# Antibody replacements at the surface of human NXNL2

Target, human nucleoredoxin-like protein 2 (NXNL2): MVDILGERHLVTCKGATVEAEAALQNKVVALYFAAARCAPSRDFTPLLCDFYTALVAEARRPAPFEVVFVSADGSSQEMLDFMRELHGAWLALPFHDPYRHELRKRYNVTAIPKLVIVKQNGEVITNKGRKQIRERGLACFQDWVEAADIFQNFSV

Starting antibody Fv: VH: QVQLVQSGAEVKKPGSSVKVSCKASGYDFSGYAIHWVRQAPGQGLEWMGEIRPTAGEADYNQRFKGRVTITADESTSTAYMELSSLRSEDTAVYYCARDSEEGDHAFDIWGQGTLVTVSS VL: DIVMTQTPLSLSVTPGQPASISCRSSQSLLYSDGMTYLHWYLQKPGQSPQLLIYEVSNRFSGVPDRFSGSGSGTDFTLKISRVEAEDVGVYYCMQSTHWPYTFGQGTKLEIK

This is the structural model for those sequences.
């Protein structure tokens, strides 16, 4: 159960709406704080896309992993263009959802890009997801999945 | 060359206000919180508050209790700190500093400092 | 507010010798995300502070490897393995685990 996103809906880059609980249940969730006008965000996003694609889209057994983009963009169009240009096939909070601001406060995000890996209850597995991907690539997911409560439930 | 350049020294009378500017260059201003820190002569560092990325929301050290206002203008890549109801003990060098990309809630780039002198 | 206490307040060191600075907090600096937001800065004479160590033990880019940080909970240490003339100035620890952020009172390092 993804407590921090509960009854909210998420959007794809094509504008389709999905229910957060259904999309995120039993997955390791990465909260991705970024913006199109931030050069470091634009530099990191392709690396995150490669990471996600390898784990989820192109894997023979897709990993239980999802990314939720929490945009700091100045307009809905800027956010969607960023997602279409550089993002993987993951999800985002809607631009108009004020919860974007609450998540930045909850995780005390003071610089972007930021990748926070969380358990289903919103507890932080690591707030250094960007660094870990850069230094260890796909290997870092093994540590995340072992820390996540959802895999203990699956492995039982 | 990432840098923060602050406005020049000011001499103010008690009861007045001062507004210090902090212009960012060499990086995307909107991606990093700006913090304000002051240093009284011969003394240590005191955190005053911050303005966080994108929303422009500011949070203040309660020791300044409504006297400090921190704002930002993304179009000019400039942050501002205004301190009102000035007292002689507000004489200090005022720094702006950028929140670090690499080390969370550490300050990796500092402005050169702005001396504000409050005297009658 | 979290009180940060540095010892010693002043240090005089012969070049090439080690130096050690202690920083103690009035409460644990371990945050709910498992991180400890304790940082070290150097303010050289007439200059703005500069970041040395972030998150207890990580050297900031460009900082020489003679600087190292350690500690946990409430007790933290900055070490300089071999002090050089360019290391003079005032060293500050800062915590950003608890709001508001607070600094230690500083440790002045001088060369004998």
């Amino acid at each position: 159960m993804v407590d921090i996103l509960g009854e909210r809906h998420l959007v794809t880059c094509k504008g389709a709406t999905v229910e957060a609980e259904a999309a995120l249940q039993n997955k390791v969730v990465a909260l991705y704080f970024a913006a199109a006008r931030c050069a470091p965000s634009r530099d990191f996003t392709p690396l995150l896309c490669d990471f996600y694609t390898a784990l989820v889209a192109e894997a023979r057994r897709p990993a239980p992993f999802e990314v939720v983009f929490v945009s700091a963009d100045g307009s809905s169009q800027e956010m969607l263009d960023f997602m279409r240009e550089l993002h993987g096939a993951w999800l985002a909070l809607p631009f108009h959802d004020p919860y974007r601001h609450e998540l930045r406060k909850r995780y005390n995000v003071t610089a972007i890009p930021k990748l926070v890996i969380v358990k289903q209850n919103g507890e932080v597995i690591t707030n250094k997801g960007r660094k870990q991907i850069r230094e260890r690539g796909l290997a870092c997911f093994q540590d995340w999945v072992e820390a996540a409560d959802i895999f203990q439930n699956f492995s039982v | 060359q990432v840098q923060l350049v602050q406005s020049g020294a000011e001499v103010k009378k008690p009861g007045s206000s001062v507004k210090v500017s902090c212009k960012a260059s060499g990086y995307d201003f909107s991606g990093y919180a700006i913090h304000w820190v002051r240093q009284a002569p011969g003394q240590g560092l005191e955190w005053m508050g911050e303005i966080r990325p994108t929303a422009g929301e500011a949070d203040y050290n309660q020791r300044f209790k409504g006297r400090v206002t921190i704002t930002a203008d993304e179009s000019t890549s400039t942050a501002y700190m205004e301190l009102s109801s000035l007292r002689s003990e507000d004489t200090a060098v005022y720094y702006c500093a950028r929140d670090s990309e690499e080390g969370d809630h550490a300050f990796d780039i500092w402005g050169q400092g702005t001396l504000v002198t409050v005297s009658s | 507010d979290i009180v940060m206490t540095q010892t010693p307040l002043s240090l005089s060191v012969t070049p090439g010798q080690p130096a050690s600075i202690s920083c103690r907090s009035s409460q644990s600096l371990l945050y709910s995300d498992g991180m400890t937001y304790l940082h070290w800065y150097l303010q050289k004479p007439g200059q703005s502070p500069q970041l040395l160590i972030y998150e207890v033990s990580n050297r900031f880019s460009g900082v020489p490897d003679r600087f190292s940080g350690s500690g946990s909970g409430t007790d933290f240490t900055l070490k300089i393995s071999r002090v050089e003339a360019e290391d003079v100035g005032v060293y500050y620890c800062m915590q950003s685990t608890h709001w508001p952020y607070t600094f230690g009172q500083g440790t002045k390092l001088e060369i004998k």

The site centres on target loop residues N108 to I112, which meet the antibody's heavy chain (HC). Nearby, target N127 and K128 meet both HC and the light chain (LC). Antibody residues carry these chain labels, and numbering runs sequentially along each chain.

All structures and outcomes here are computed predictions, with no experimental measurement behind them. Each candidate is built on and compared with the best design so far, called the reference.

## 1. D to L at HC position 104

HC D104, in CDR-H3, forms salt bridges with target K114 and K128 and a hydrogen bond with N127. In the model, does leucine tighten or loosen the complex?

Result: It loosens the modelled complex greatly. No reliable pose emerges, probably because leucine cannot pair with the lysines.

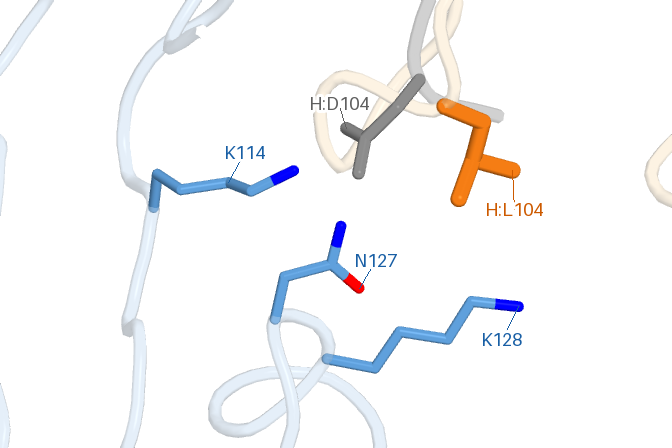
D to L at HC position 104, with the old side chain gray, the new one orange, and target K114, N127 and K128 blue. Only one of the repeated predictions is pictured each time, with dashes for its possible hydrogen bonds; a bond that most other predictions lack is treated as absent in the text.

## 2. P to H at HC position 53

HC P53, in CDR-H2, has no consistent target contact. Is histidine expected to improve, impair or maintain binding?

Result: It likely impairs binding. Histidine hydrogen-bonds to the target T110 backbone and touches I112, but the pose shifts and HC A33 loses its backbone bond to T110, which may outweigh the gain.

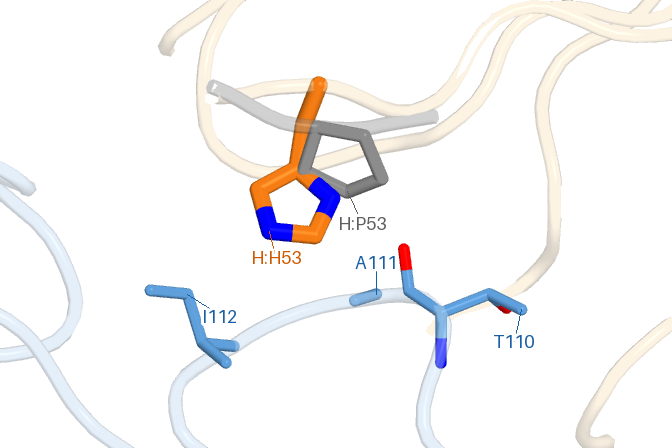
P to H at HC position 53 beside target T110, A111 and I112, with the old binder laid onto the new pose.

## 3. M to E at LC position 35

LC M35, in CDR-L1, only grazes target N127 and K128. How does glutamate fare against the reference?

Result: It fares better in the model and becomes the reference. Glutamate rests against target K128, where opposite charges plausibly help, although no salt bridge appears.

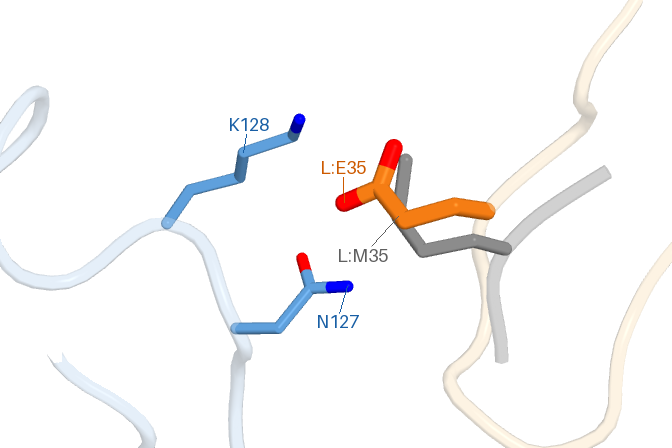
M to E at LC position 35 beside target N127 and K128.

## 4. E to W at LC position 55

LC E55, in CDR-L2, forms a salt bridge with target K128. Is the tryptophan candidate predicted to bind more tightly than the reference?

Result: No, about as tightly in the model, so the reference stays. Tryptophan lies against target K128 and the pose shifts. New packing may offset the lost charge pair.

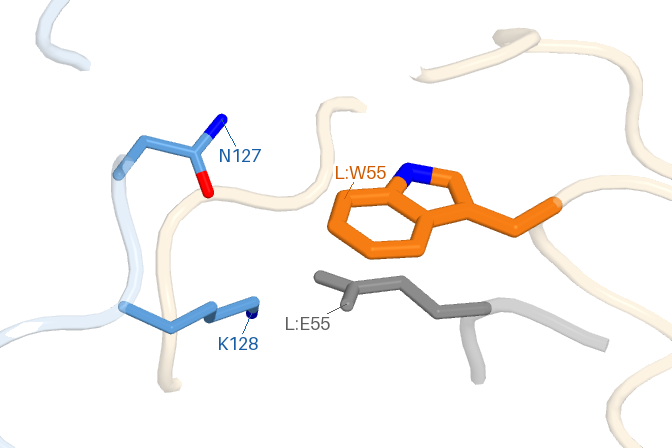
E to W at LC position 55 beside target N127 and K128.

## 5. H to K at HC position 105

HC H105, in CDR-H3, touches and hydrogen-bonds to target N108 and T110. Does lysine tighten or loosen the computed complex?

Result: It tightens the computed complex and is carried forward. Lysine keeps hydrogen bonds to target T110 and the N108 backbone. The pose shifts, bonding the HC E102 backbone to target K114 and HC D28 to the target A39 backbone, so the benefit may be partly indirect.

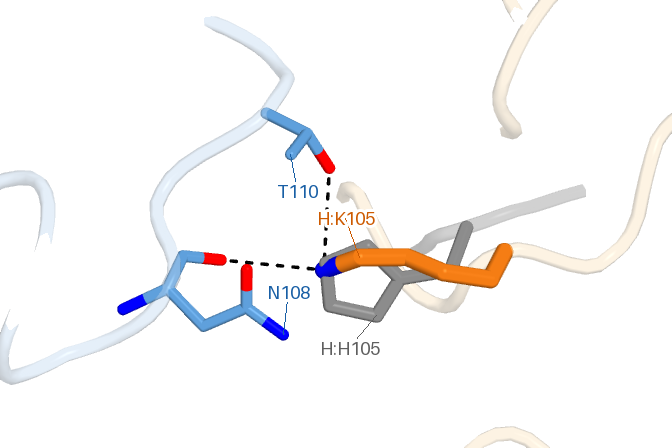
H to K at HC position 105 beside target N108 and T110.

## 6. G to A at HC position 31

HC G31, in CDR-H1, shares a backbone hydrogen bond with target I112. Is alanine expected to improve, impair or maintain binding?

Result: It likely maintains binding, and glycine stays. Alanine keeps the bond and reaches target P40, apparently too small a gain to matter.

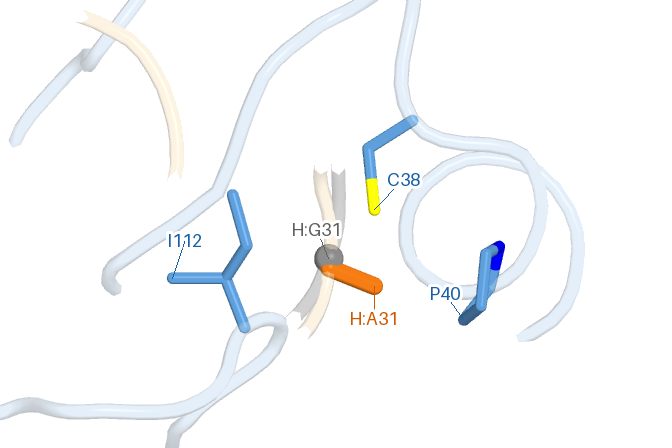
G to A at HC position 31 beside target C38, P40 and I112.

## 7. G to R at HC position 31

HC G31 still holds target I112 backbone to backbone. How does arginine fare here?

Result: It fares far worse in the model. Arginine keeps the bond and contacts target C38 and P40, but sits near target R130. Repulsion between the positive charges is the likely cost.

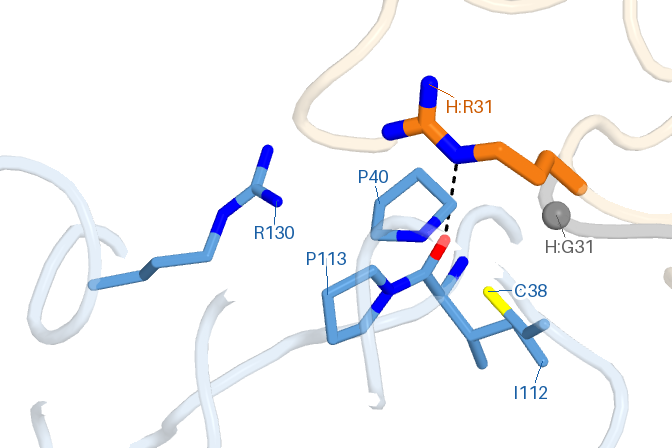
G to R at HC position 31 beside target C38, P40, I112, P113 and R130.

## 8. T to V at HC position 54

HC T54, in CDR-H2, leans on target R37 and hydrogen-bonds to it through its own backbone. Is the valine candidate predicted to bind more tightly?

Result: No, less tightly in the model. Valine touches target A72 instead, and losing the hold on R37 may explain the decline.

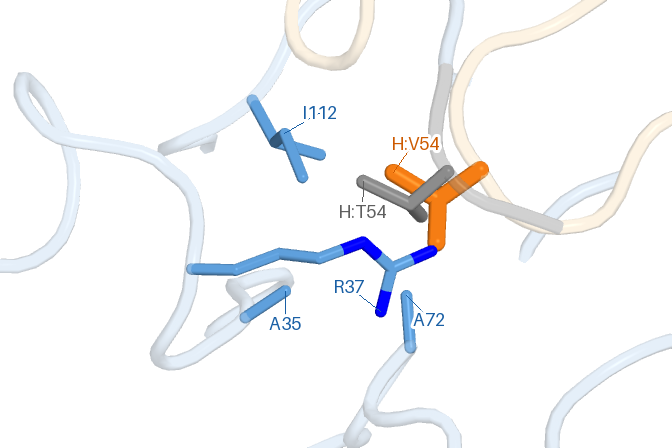
T to V at HC position 54 beside target A35, R37, A72 and I112.

## 9. Y to Q at LC position 31

LC Y31, in CDR-L1, just brushes target N127. Does glutamine tighten or loosen the modelled complex?

Result: Neither; predicted binding is about unchanged, and tyrosine stays. Glutamine makes the same marginal contact, suggesting that neither side chain contributes much.

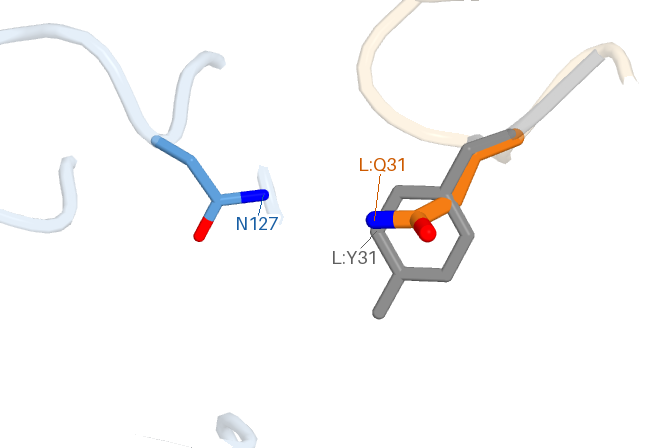
Y to Q at LC position 31 beside target N127.

## 10. A to L at HC position 33

HC A33, in CDR-H1, sits against target T110, their backbones hydrogen-bonded. Is leucine expected to improve, impair or maintain binding?

Result: It likely impairs binding severely. The model finds no dependable pose, perhaps because the larger side chain forces the backbones apart.

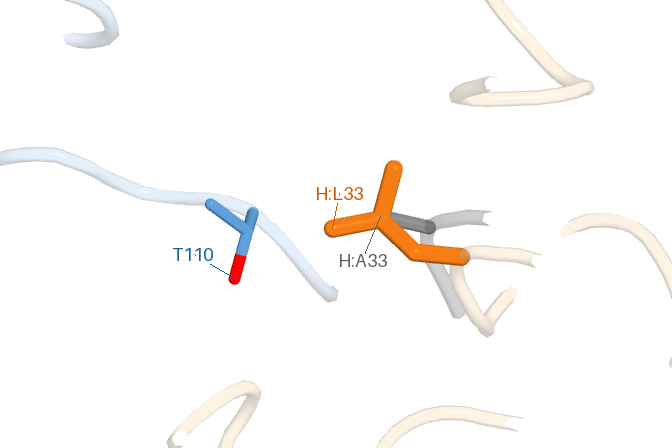
A to L at HC position 33 beside target T110.

## 11. G to S at HC position 31

HC G31 offers target I112 only its backbone bond. How does serine fare against the reference?

Result: It fares better in the model and is kept. Serine preserves the bond and nestles against target P40 and I112. The I112 packing, which alanine lacks, may contribute.

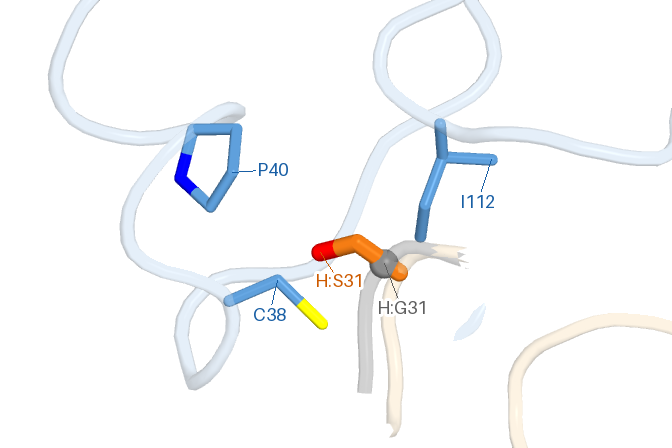
G to S at HC position 31 beside target C38, P40 and I112.

## 12. R to L at HC position 52 and A to W at HC position 55

In CDR-H2, HC R52 hydrogen-bonds to target N108 and the V109 backbone, while HC A55 makes no lasting contact. Are leucine and tryptophan together predicted to give tighter binding?

Result: Yes, slightly tighter in the model, and both are kept. HC L52 meets target V109 and T110. HC W55 covers target F33, V70, S71, A72, H101 and R104, hydrogen-bonding to H101. Added burial probably helps, but neither replacement can be credited alone.

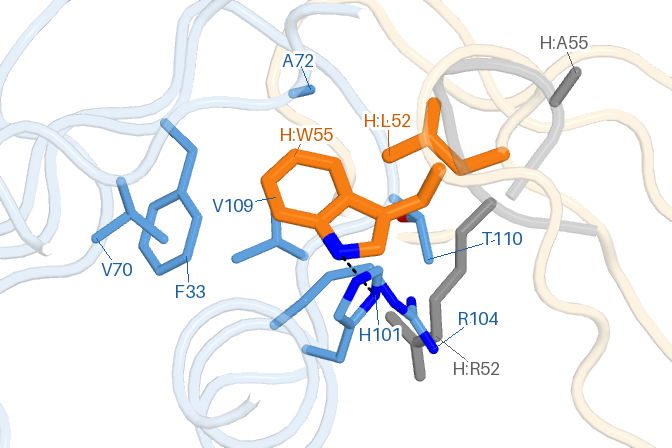
R to L at HC position 52 and A to W at HC position 55 beside target F33, V70, A72, H101, R104, V109 and T110, with the old binder laid onto the new pose.

## 13. G to Q at HC position 103 and K to T at HC position 105

In CDR-H3, the HC G103 backbone hydrogen-bonds to target T110, while HC K105 bonds to target T110 and the N108 backbone. Does this pair of replacements tighten or loosen the modelled complex?

Result: Neither; predicted binding is about the same, and the reference stays. Glutamine has no stable contact, and threonine scarcely reaches target N108 and T110. The contacts do not clearly explain why these losses are tolerated.

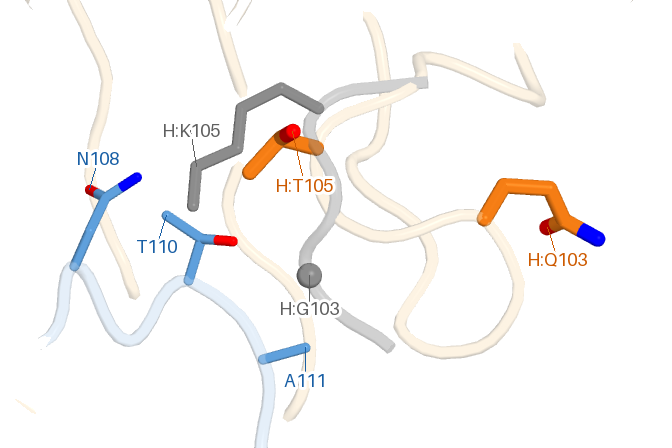
G to Q at HC position 103 and K to T at HC position 105 beside target N108, T110 and A111.

## 14. S to F at HC position 31

HC S31 touches target P40 and I112 and shares a backbone bond with I112. Is the phenylalanine candidate predicted to bind more tightly?

Result: No, about as tightly in the model, so serine stays. Phenylalanine keeps the bond and spreads over target A35, R37, C38 and I112. HC D28 loses its contacts with target C38, A39 and P40, possibly cancelling the gain.

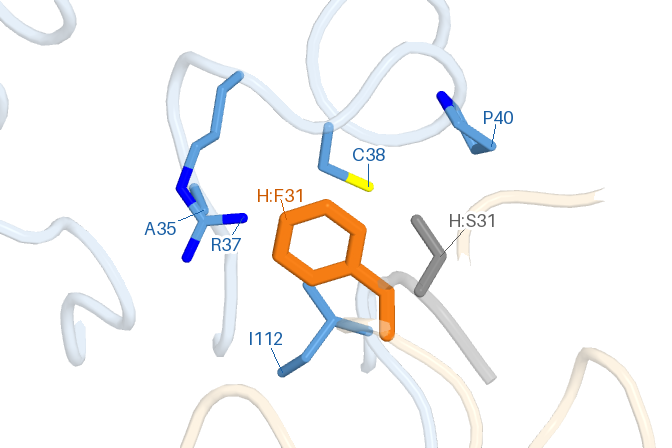
S to F at HC position 31 beside target A35, R37, C38, P40 and I112.

## What does NXNL2 want from a binder?

The best design overall is candidate 12: VH: QVQLVQSGAEVKKPGSSVKVSCKASGYDFSSYAIHWVRQAPGQGLEWMGEILPTWGEADYNQRFKGRVTITADESTSTAYMELSSLRSEDTAVYYCARDSEEGDKAFDIWGQGTLVTVSS VL: DIVMTQTPLSLSVTPGQPASISCRSSQSLLYSDGETYLHWYLQKPGQSPQLLIYEVSNRFSGVPDRFSGSGSGTDFTLKISRVEAEDVGVYYCMQSTHWPYTFGQGTKLEIK

It carries LC E35 with HC S31, L52, W55 and K105, and is predicted to bind far better than the start.

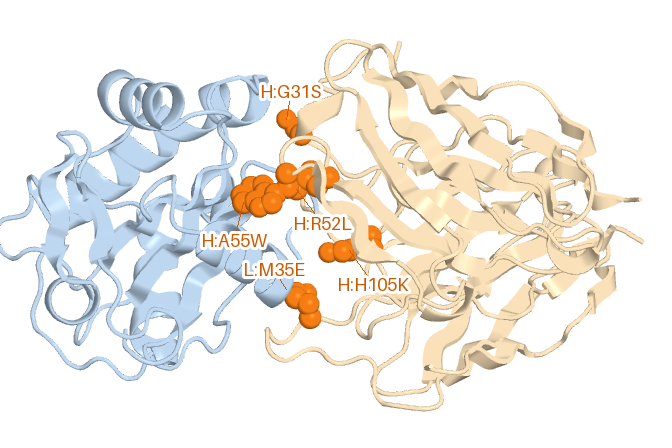
The whole final complex, with the target pale blue, the binder pale orange and side chains that differ from the start as orange spheres.

The predictions favor close backbone pairing with target T110 and I112, supplied by HC positions 33 and 31. Small alanine suits the first. Serine does best at the second, though bulk is tolerated there. Lysine outperforms histidine at HC 105, yet threonine serves about equally when paired with HC Q103.

Around this core, they favor acidic side chains facing target K128, especially HC D104 and also LC E35, while LC 55 accepts tryptophan too. Hydrophobic HC L52 and W55 together add a little.

They disfavor leucine at HC 33 or 104, histidine in place of HC P53, valine in place of HC T54, and a positive charge at HC 31 near target R130.